# Reworking a three-helix minibinder against a glycosyltransferase, round by round

The target is a WecB/TagA/CpsF family glycosyltransferase from Actinomycetes; the sequence used may be one domain of it. The binder is a 63-residue minibinder. All structures and binding outcomes here are computed from modelled complexes, not measured, so whether any of these designs truly binds is unknown.

Target sequence: MQIPERVELGGLPFDRADLRSAAEYVVALAGSSQGGIVVPSNVATSRHMRNLGVPGLLERASFWPIDGVPLTWLLRVAGLGGFARVAGTDLMNEVVQRANERGVPVAIIGAAADLAVEHYRSLGMANVGGGDLPFAPEGSALLIDAASELLETDEVGICFVCLGFPKQEALALALRDRYPTWVFVGAGPGHR

Starting binder sequence: MRRFSDDDDDPELLELEKILREHLPPGDVDEFREEVEEFRDQFDSSEARFLLALARELVRDRR

Predicted starting complex, target first:
Amino acid sequence: MQIPERVELGGLPFDRADLRSAAEYVVALAGSSQGGIVVPSNVATSRHMRNLGVPGLLERASFWPIDGVPLTWLLRVAGLGGFARVAGTDLMNEVVQRANERGVPVAIIGAAADLAVEHYRSLGMANVGGGDLPFAPEGSALLIDAASELLETDEVGICFVCLGFPKQEALALALRDRYPTWVFVGAGPGHR
Amino acid sequence: MRRFSDDDDDPELLELEKILREHLPPGDVDEFREEVEEFRDQFDSSEARFLLALARELVRDRR
């Protein structure tokens, strides 16, 4: 498994990837039973991380692909090529396909997740499950327990969390404690 | 996230564009110009200020 090259900009990590290599790495993290947390980053999330942070995220996140063209401008000035935009919906499509080919379960949880699950299953992606989460405060036991009920507990898996930054990453951190071999991918709205 | 007025170019975005243009490899300038036009209204003033701060740090750290 090739680990993406990491650079730092403004004290924040960014990992070299394009759409294909990002999807391959996510599936590889799950296939190795290493698990992880994937934080697609744009200007808004990066500003939040630098100004406020998210407790534990810098230490525990595994992969920081770029989901924002303006961040790539800065990297090109630094002479760092090979950073392409990895848009959240494109990443989900690529991961679901690759995971299906390898028999890796995928869960989609959060807002409008029932619709996303139905969509992928209608396309023949039998490995996709999950569903909507209740409206509940960030970090609440209600939210964490509801998410846990939607995940398969005995298998390696990939979970897309569609709640928006940083609520989705807070949930991912809590779920990693319960599912140490799963890969959690932030996929919600609220980025610019 | 609130946008600043779209009637005038954001001064932080204009300064960012100037810094990036001055430091891009010569072969990248036309592509960069097209991308700036395409994404000019993607972020508000606080996001433009953040990008500008990072651009300044990057240029300072490379010298």

The starting design lays three helices against a mostly helical face of the target. Near the centre is target Trp73, touched by binder residues Leu20 on helix 1 and Glu31, Phe32, Glu35, Val36 and Phe39 on or around helix 2 in one model or another; in the starting model all but Glu31 pack on it. Glu31 and Glu35 also form salt bridges with target Arg76, and Glu35 hydrogen-bonds to Trp73. His23 and Leu24 cover target Val77. On helix 3, Phe50 lies over target Ser46, Arg47 and Arg50, Glu57 pairs with Arg50, and Leu58 fills a greasy spot formed by Leu9, Leu74 and Ala78. Near the end of that helix, Arg62 hydrogen-bonds to the backbone of Ala78.

Each round applies one or more mutations to the running best, the most favorably predicted design so far. A variant replaces it only if its predicted binding is better.

Round 1. E35L/F39W/F43Y: predicted binding deteriorates versus the running best, which stays the starting design. On helix 2, Glu35 gives up its hydrogen bond to target Trp73 and its salt bridge with Arg76; Leu35 packs on Pro70 instead. Trp39 moves from Val69 and Trp73 to Val43 and Pro70, while Tyr43, in the loop before helix 3, loses Phe43's contact with Pro70. Leu20 and Val36 also come away from Trp73. The loss of Glu35's polar contacts probably contributes, though the three mutations cannot be separated.

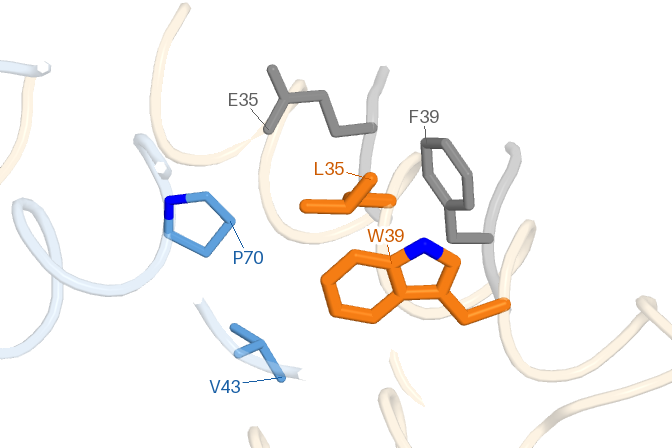
Close-up of E35L and F39W, with the old binder laid onto the new pose: old side chains gray, new ones orange, and target residues Val43 and Pro70 blue. Throughout, dashed lines are the polar contacts of just the one model drawn; some don't hold up in repeat predictions, and the text doesn't count them.

Round 2. Should E47R/F50M be made, recognition of the target is predicted to deteriorate sharply. The starting design remains the running best. Both positions are on helix 3, where Glu47 packs on target Val43 and Phe50 covers Ser46, Arg47 and Arg50. The variant's model is too uncertain to say what the new side chains touch. One likely problem is charge: Arg47 on the binder brings a positive group to a region where the target already has two arginines.

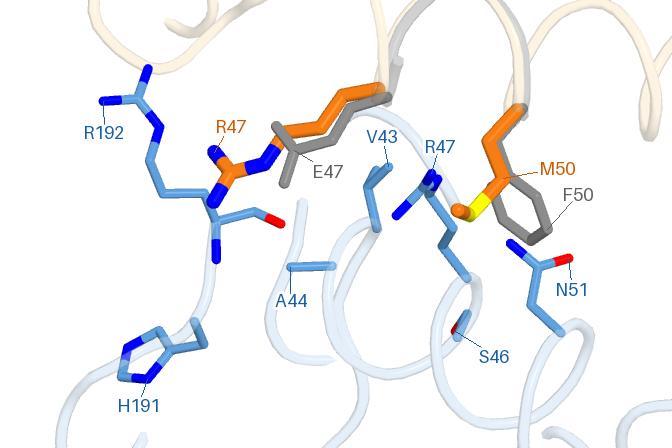
Close-up of E47R and F50M, with the variant laid onto the earlier design's pose, near target residues Val43, Ala44, Ser46, Arg47, Asn51, His191 and Arg192.

Round 3. In simulations of the complex with the target, the H23V/F50V/L58M variant is predicted to bind far less favorably than the running best, so nothing is carried forward. His23 packs on target Val77 from helix 1; on helix 3, Phe50 covers the Ser46, Arg47 and Arg50 patch and Leu58 sits among Leu9, Leu74 and Ala78. Again the new pose is too unsure to read replacement contacts. Valine is much smaller than phenylalanine, so lost coverage at position 50 may be part of the cost.

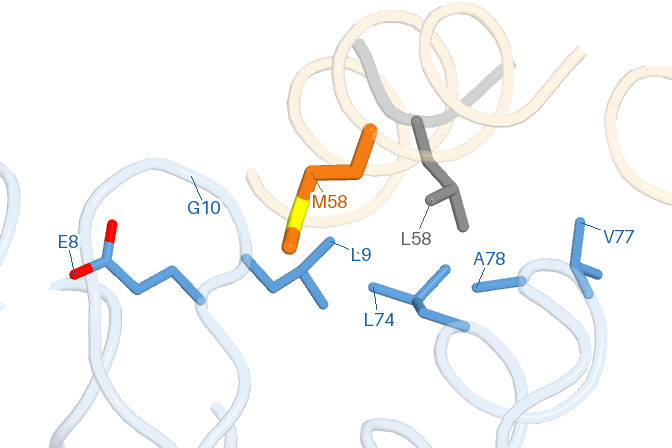
Close-up of L58M, with the variant laid onto the earlier design's pose, near target residues Glu8, Leu9, Gly10, Leu74, Val77 and Ala78.

Round 4. In this binder, R3E/F32I/E35L is predicted to reduce binding, and the starting design stays in place. Residue 3, in the loop leading to helix 1, touches nothing on the target before or after. Ile32 keeps Phe32's packing on Trp73. Leu35 also packs there, but without Glu35's hydrogen bond or its salt bridge with Arg76. Asp28 picks up a salt bridge with Arg76 as Glu31 loses its own, and Phe39 leaves Val69. The net loss of polar contacts is a plausible reason for the decline.

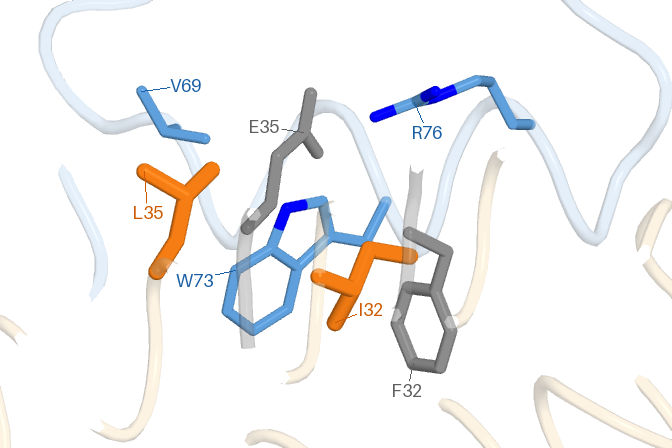
Close-up of E35L and F32I, with target residues Val69, Trp73 and Arg76.

Round 5. F39W/L58I: binding is predicted to improve over the running best, and both mutations are carried forward. On helix 2, Trp39 now packs on target Pro70 rather than on Val69 and Trp73. On helix 3, Ile58 keeps Leu58's contacts with Leu9, Leu74 and Ala78 and adds Val77. Asp28 gains a salt bridge with Arg76, while Glu35 loses its hydrogen bond to Trp73. The fuller hydrophobic contact at position 58 may help, but the two mutations are not tested apart.

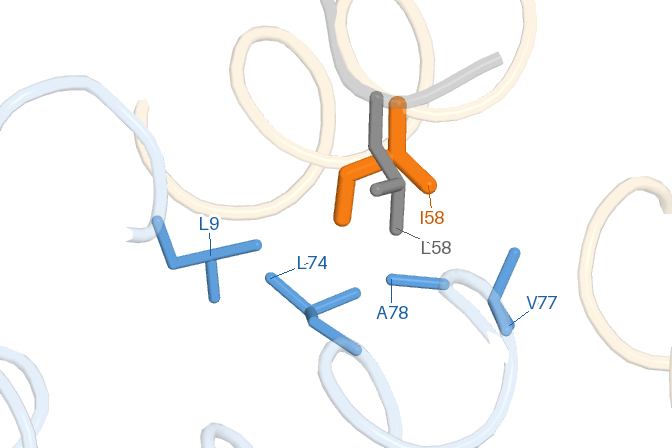
Close-up of L58I, with target residues Leu9, Leu74, Val77 and Ala78.

Round 6. Should D28L/S46N be made, recognition of the target is predicted to continue essentially unaltered. The round 5 design remains the running best. Asp28, at the start of helix 2, both packs on target Arg76 and forms a salt bridge with it; Leu28 keeps only the packing. Ser46, at the start of helix 3, hydrogen-bonds to and packs on Arg47, and Asn46 likewise keeps only the packing. Two polar contacts disappear with little predicted effect, which the contacts alone do not explain.

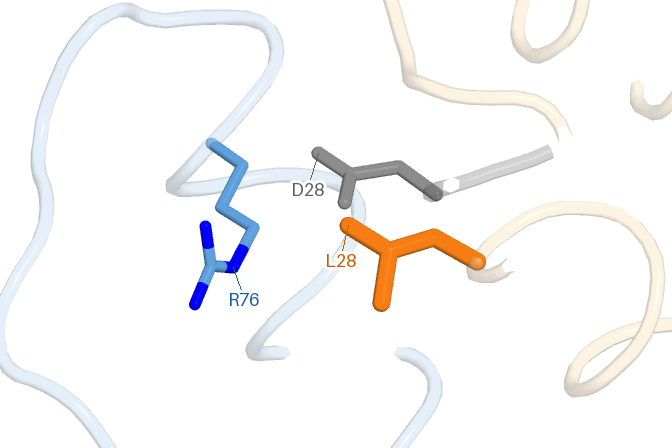
Close-up of D28L, with target residue Arg76.

Round 7. In simulations of the complex with the target, the L20F/E35L variant is predicted to bind about as favorably as the running best, which is kept. On helix 1, Leu20 touches only Trp73, whereas Phe20 reaches Trp73, Leu74 and Val77. Leu35 packs on Pro70 as well as Trp73. In the running best Glu35 merely packs on Trp73, so leucine has no polar contact to forfeit here. Asp28 gains packing on Trp73, and Arg62 loses its packing on Val77. The added contacts bring no clear predicted gain.

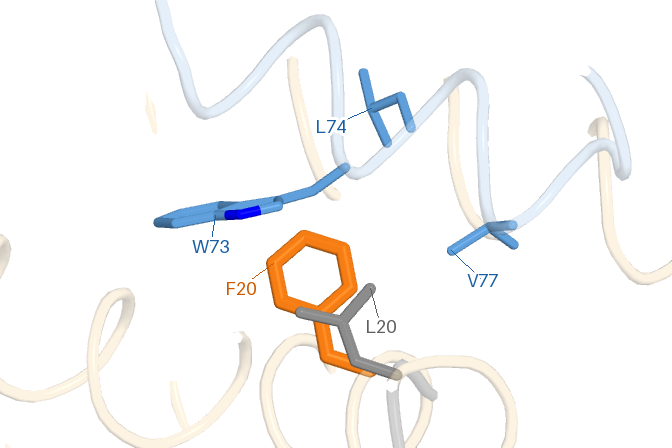
Close-up of L20F, with target residues Trp73, Leu74 and Val77.

Round 8. In this binder, F32I/W39F is not predicted to alter binding appreciably, and the running best keeps Phe32 and Trp39. Ile32 packs on Trp73 just as Phe32 does. Phe39 returns to Val69, giving up Trp39's contact with Pro70. Around them, Glu35 gains packing on Val69 and a hydrogen bond to Trp73, while Asp28 loses its salt bridge with Arg76 and Ser46 its packing on Arg47. These gains and losses may roughly cancel.

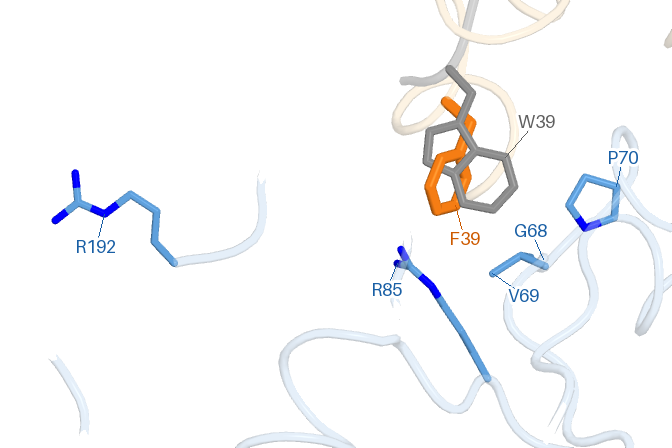
Close-up of W39F, with target residues Gly68, Val69, Pro70, Arg85 and Arg192.

Round 9. E38P/A55H: predicted binding deteriorates severely versus the running best, which is unchanged. Residue 38, within helix 2, has no steady contact with the target in either form. Ala55, on helix 3, only grazes Leu74; His55 grazes Leu74 and Val77. The larger changes are elsewhere: Leu51 leaves Pro70, Ile58 leaves Val77, and Arg62 loses its hydrogen bond to the backbone of Val77. Proline disfavors the interior of a helix, so a disturbed scaffold is a reasonable suspicion.

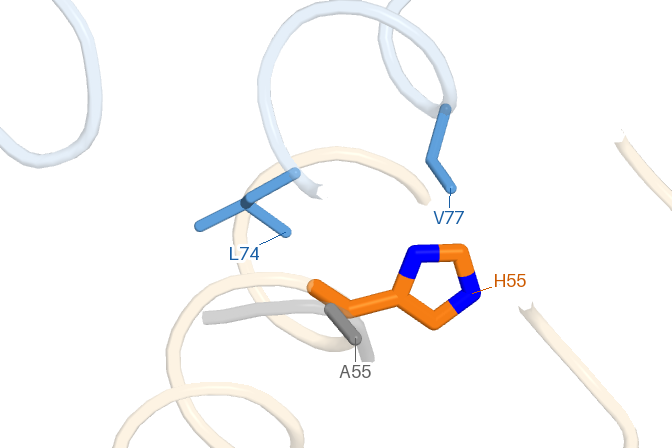
Close-up of A55H, with target residues Leu74 and Val77.

Round 10. Should V36Y/F50D/E57R be made, recognition of the target is predicted to deteriorate. The running best holds. On helix 2, Tyr36 gains packing on Trp73 where Val36 had no steady contact. On helix 3, Asp50 forms a salt bridge with target Arg47 but abandons Ser46 and Arg50, and Arg57 replaces Glu57's salt bridge with a like charge close to Arg50. Glu35 gains contacts with Val69 and Trp73; Leu51 swaps Val43 for Trp73, and Ser46 and Glu47 lose their packing. The repulsion at position 57 probably hurts, though its share is unknown.

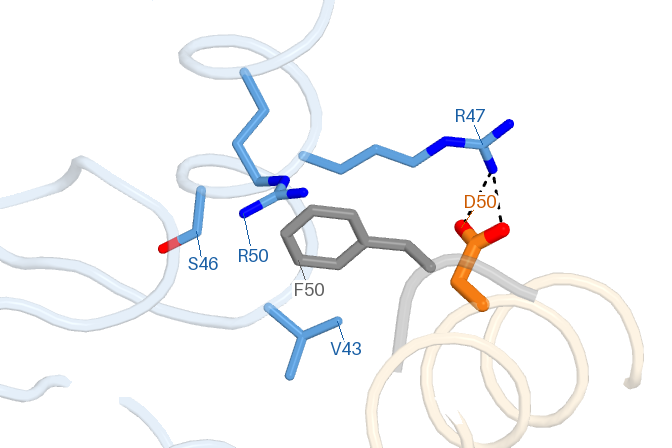
Close-up of F50D, with target residues Val43, Ser46, Arg47 and Arg50.

Round 11. In simulations of the complex with the target, the D28V/E31D/E35R variant is predicted to bind less favorably than the running best, and none of it is kept. All three positions are on helix 2. Asp28 and Glu31 each hold a salt bridge with Arg76; Val28 makes only faint contact with Trp73 and Arg76, and Asp31 makes none that lasts. Arg35 still packs on Trp73, as Glu35 does. Trading negative charge for positive near target Arg76 likely works against binding.

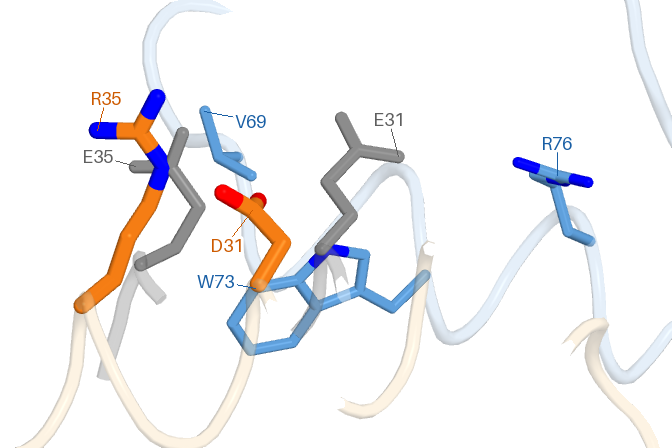
Close-up of E35R and E31D, with target residues Val69, Trp73 and Arg76.

Round 12. In this binder, L24Q/F43E/F50L is predicted to reduce binding greatly, and the running best is retained. Leu24, in the loop after helix 1, packs on Arg76 and Val77; Phe43 lightly touches Pro70; Phe50 covers Ser46, Arg47 and Arg50. No dependable pose shows where the new side chains go. Placing polar glutamine and charged glutamate where hydrophobic side chains met Val77 and Pro70 is a likely drawback.

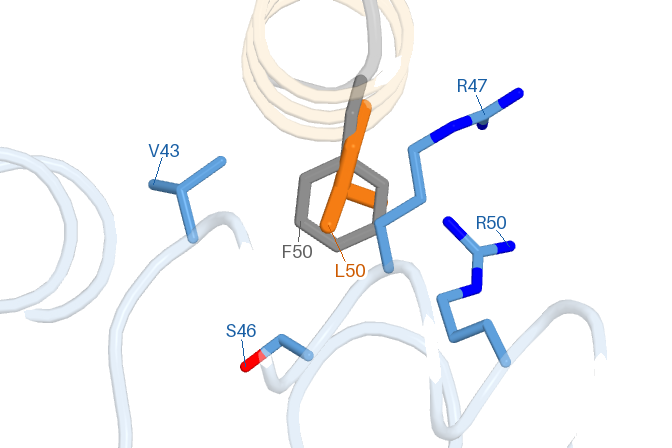
Close-up of F50L, with target residues Val43, Ser46, Arg47 and Arg50.

Round 13. I58F/R62H: predicted binding deteriorates severely versus the running best, so Ile58 and Arg62 stay. On helix 3, Phe58 keeps Val77 and Ala78 but loses Leu9 and Leu74. Arg62 hydrogen-bonds to the backbone of Val77 and packs on that residue; His62 makes no steady contact. Leu20 gains packing on Val77. Phenylalanine may be too bulky for this spot, but the loss of Arg62 is an equally available explanation.

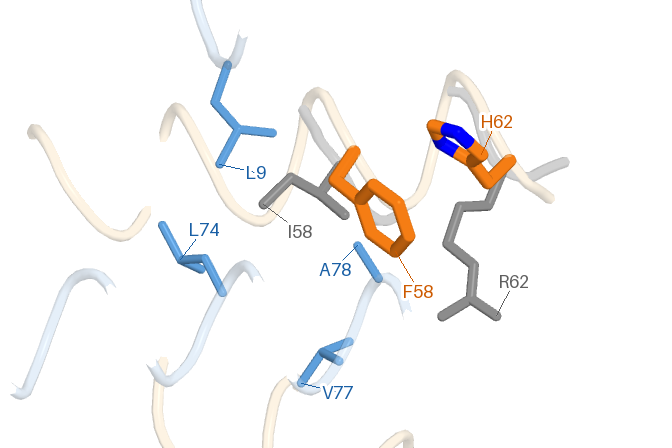
Close-up of I58F and R62H, with target residues Leu9, Leu74, Val77 and Ala78.

Round 14. Should E35L/A48I be made, recognition of the target is predicted to improve. Both mutations join the running best. Leu35 packs on Trp73 as Glu35 did, again with no polar contact given up. Residue 48, on helix 3, has no steady target contact as alanine or isoleucine. Nearby, Leu20 shifts from Trp73 to Val77, Asp28 gains Trp73 and Leu54 gains Arg50, while Leu24 loses Arg76 and Leu51 loses Leu74. A hydrophobic residue suits Trp73, but the contacts do not settle which mutation matters.

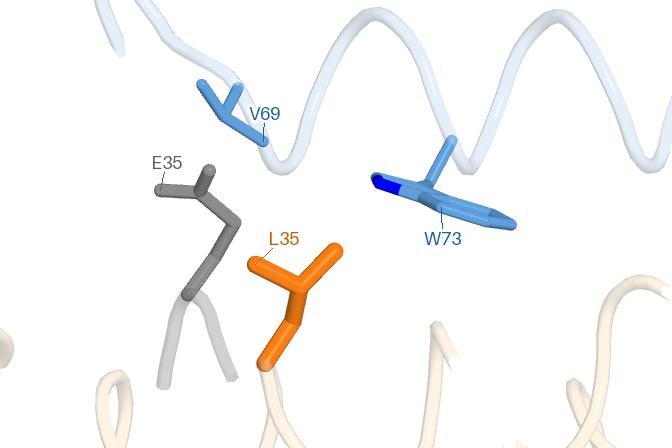
Close-up of E35L, with target residues Val69 and Trp73.

Round 15. In simulations of the complex with the target, the H23F/D28L/A53T variant is predicted to bind about as favorably as the running best, which is not replaced. Phe23 packs on Val77 just as His23 does. Leu28 gives up the salt bridge with Arg76 but packs on both Trp73 and Arg76. Thr53, on helix 3, makes a faint contact with Arg50 where Ala53 had none. Leu24 loses Val77 and Trp39 loses Trp73. Packing gained at position 28 may offset the lost charge pairing.

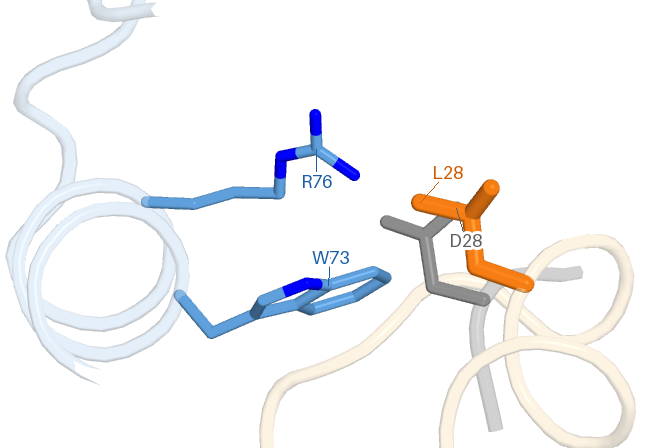
Close-up of D28L, with target residues Trp73 and Arg76.

Round 16. In this binder, L20F/F43Y/S46N is predicted to boost binding, and all three mutations are carried forward. Leu20 touches only Val77 in this background; Phe20 spans Trp73, Leu74 and Val77. Tyr43 retains Phe43's packing on Val43 and Pro70, and Asn46 retains Ser46's packing on Arg47. Leu24 regains contact with Arg76. The broader aromatic surface at position 20 is the clearest change and may contribute, though the mutations are not separated.

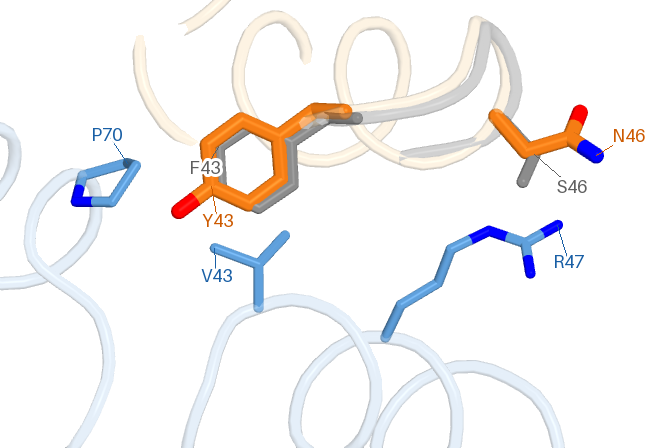
Close-up of F43Y and S46N, with target residues Val43, Arg47 and Pro70.

Round 17. D28L/F32I/V36M: binding is predicted to improve over the running best, and the three helix 2 mutations are adopted. Leu28 keeps Asp28's packing on Trp73 but not its salt bridge with Arg76. Ile32 loses Phe32's contact with Trp73, and residue 36 has no steady contact as valine or methionine. Glu31 also loses its salt bridge with Arg76. On contacts alone this looks like a loss, so the predicted gain remains unexplained.

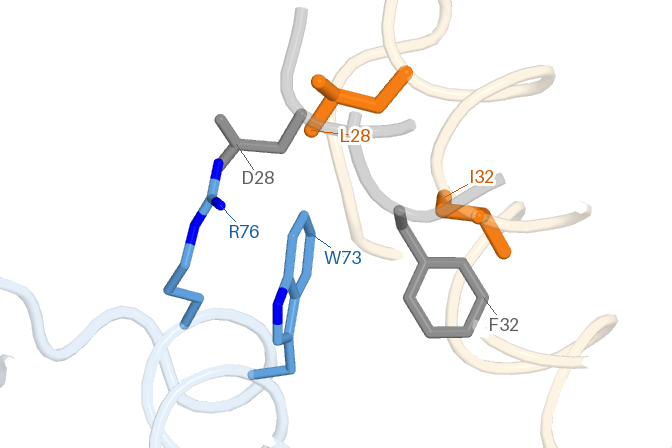
Close-up of D28L and F32I, with target residues Trp73 and Arg76.

Round 18. Should V29A/R40G be made, recognition of the target is predicted to continue essentially unaltered, and the running best is left as it was. Both residues are on helix 2, and neither has a steady target contact before or after. No other contact changes are seen, which fits the flat prediction.

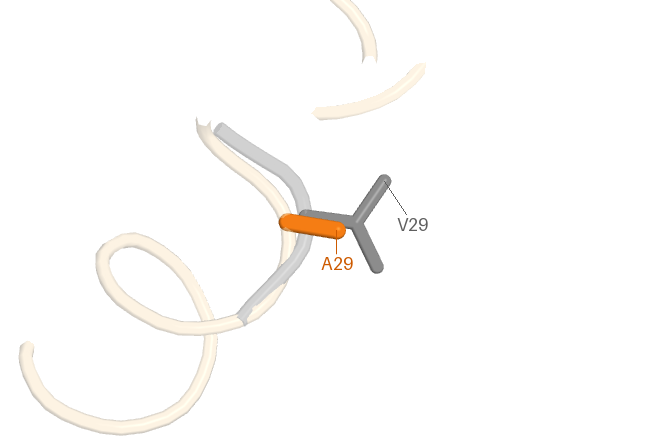
Close-up of V29A, where no target residue is close enough to be drawn.

The overall best is therefore the round 17 design. It is predicted to bind far better than the starting design, and its modelled interface is well defined. It carries L20F, D28L, F32I, E35L, V36M, F39W, F43Y, S46N, A48I and L58I.

Final binder sequence: MRRFSDDDDDPELLELEKIFREHLPPGLVDEIRELMEEWRDQYDSNEIRFLLALAREIVRDRR

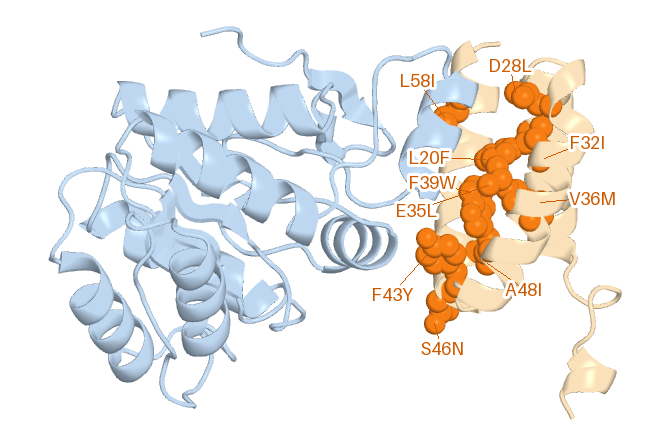
The whole final complex, with the target pale blue, the binder pale orange, and side chains that differ from the start shown as orange spheres.

What does this target want from a binder? The predictions favor a broad hydrophobic cover over target Trp73, with its neighbors Pro70, Leu74 and Val77. In the final model Phe20, Leu24, Leu28, Glu31, Leu35 and Trp39 all pack on Trp73. Leucine at position 35 illustrates how context matters: its variants fare worse while Glu35 still holds polar contacts with Trp73 and Arg76, but level or better once those are gone. Phe20 and Leu28 appear in both neutral and improved combinations, so they look well tolerated rather than proven helpful. Trp39 arrives in an improved pair, yet reverting it alongside F32I changes little.

Helix 3 appears less forgiving. Position 50 favors phenylalanine over target Ser46, Arg47 and Arg50: methionine, valine, leucine and aspartate all appear in weaker variants, though never alone. Position 58 favors a compact branched side chain such as isoleucine among Leu9, Leu74, Val77 and Ala78; methionine and phenylalanine occur only in much weaker combinations. Keeping Arg62, which hydrogen-bonds to the backbone of Val77, and Glu57, which pairs with Arg50, is the cautious choice. In the loop, Tyr43 can preserve packing on Val43 and Pro70, but its record is mixed.

Charge needs care. Target Arg47, Arg50 and Arg76 make added positive charge on the binder a risk, and every variant that introduces an arginine is predicted to be weaker. Yet salt bridges with Arg76 seem dispensable when helix 2 packs well, since the final design has none. It also seems wise to avoid proline inside helix 2 and polar replacements at Leu24. These remain cautions rather than rules, because every round that changes the predicted binding combines several mutations.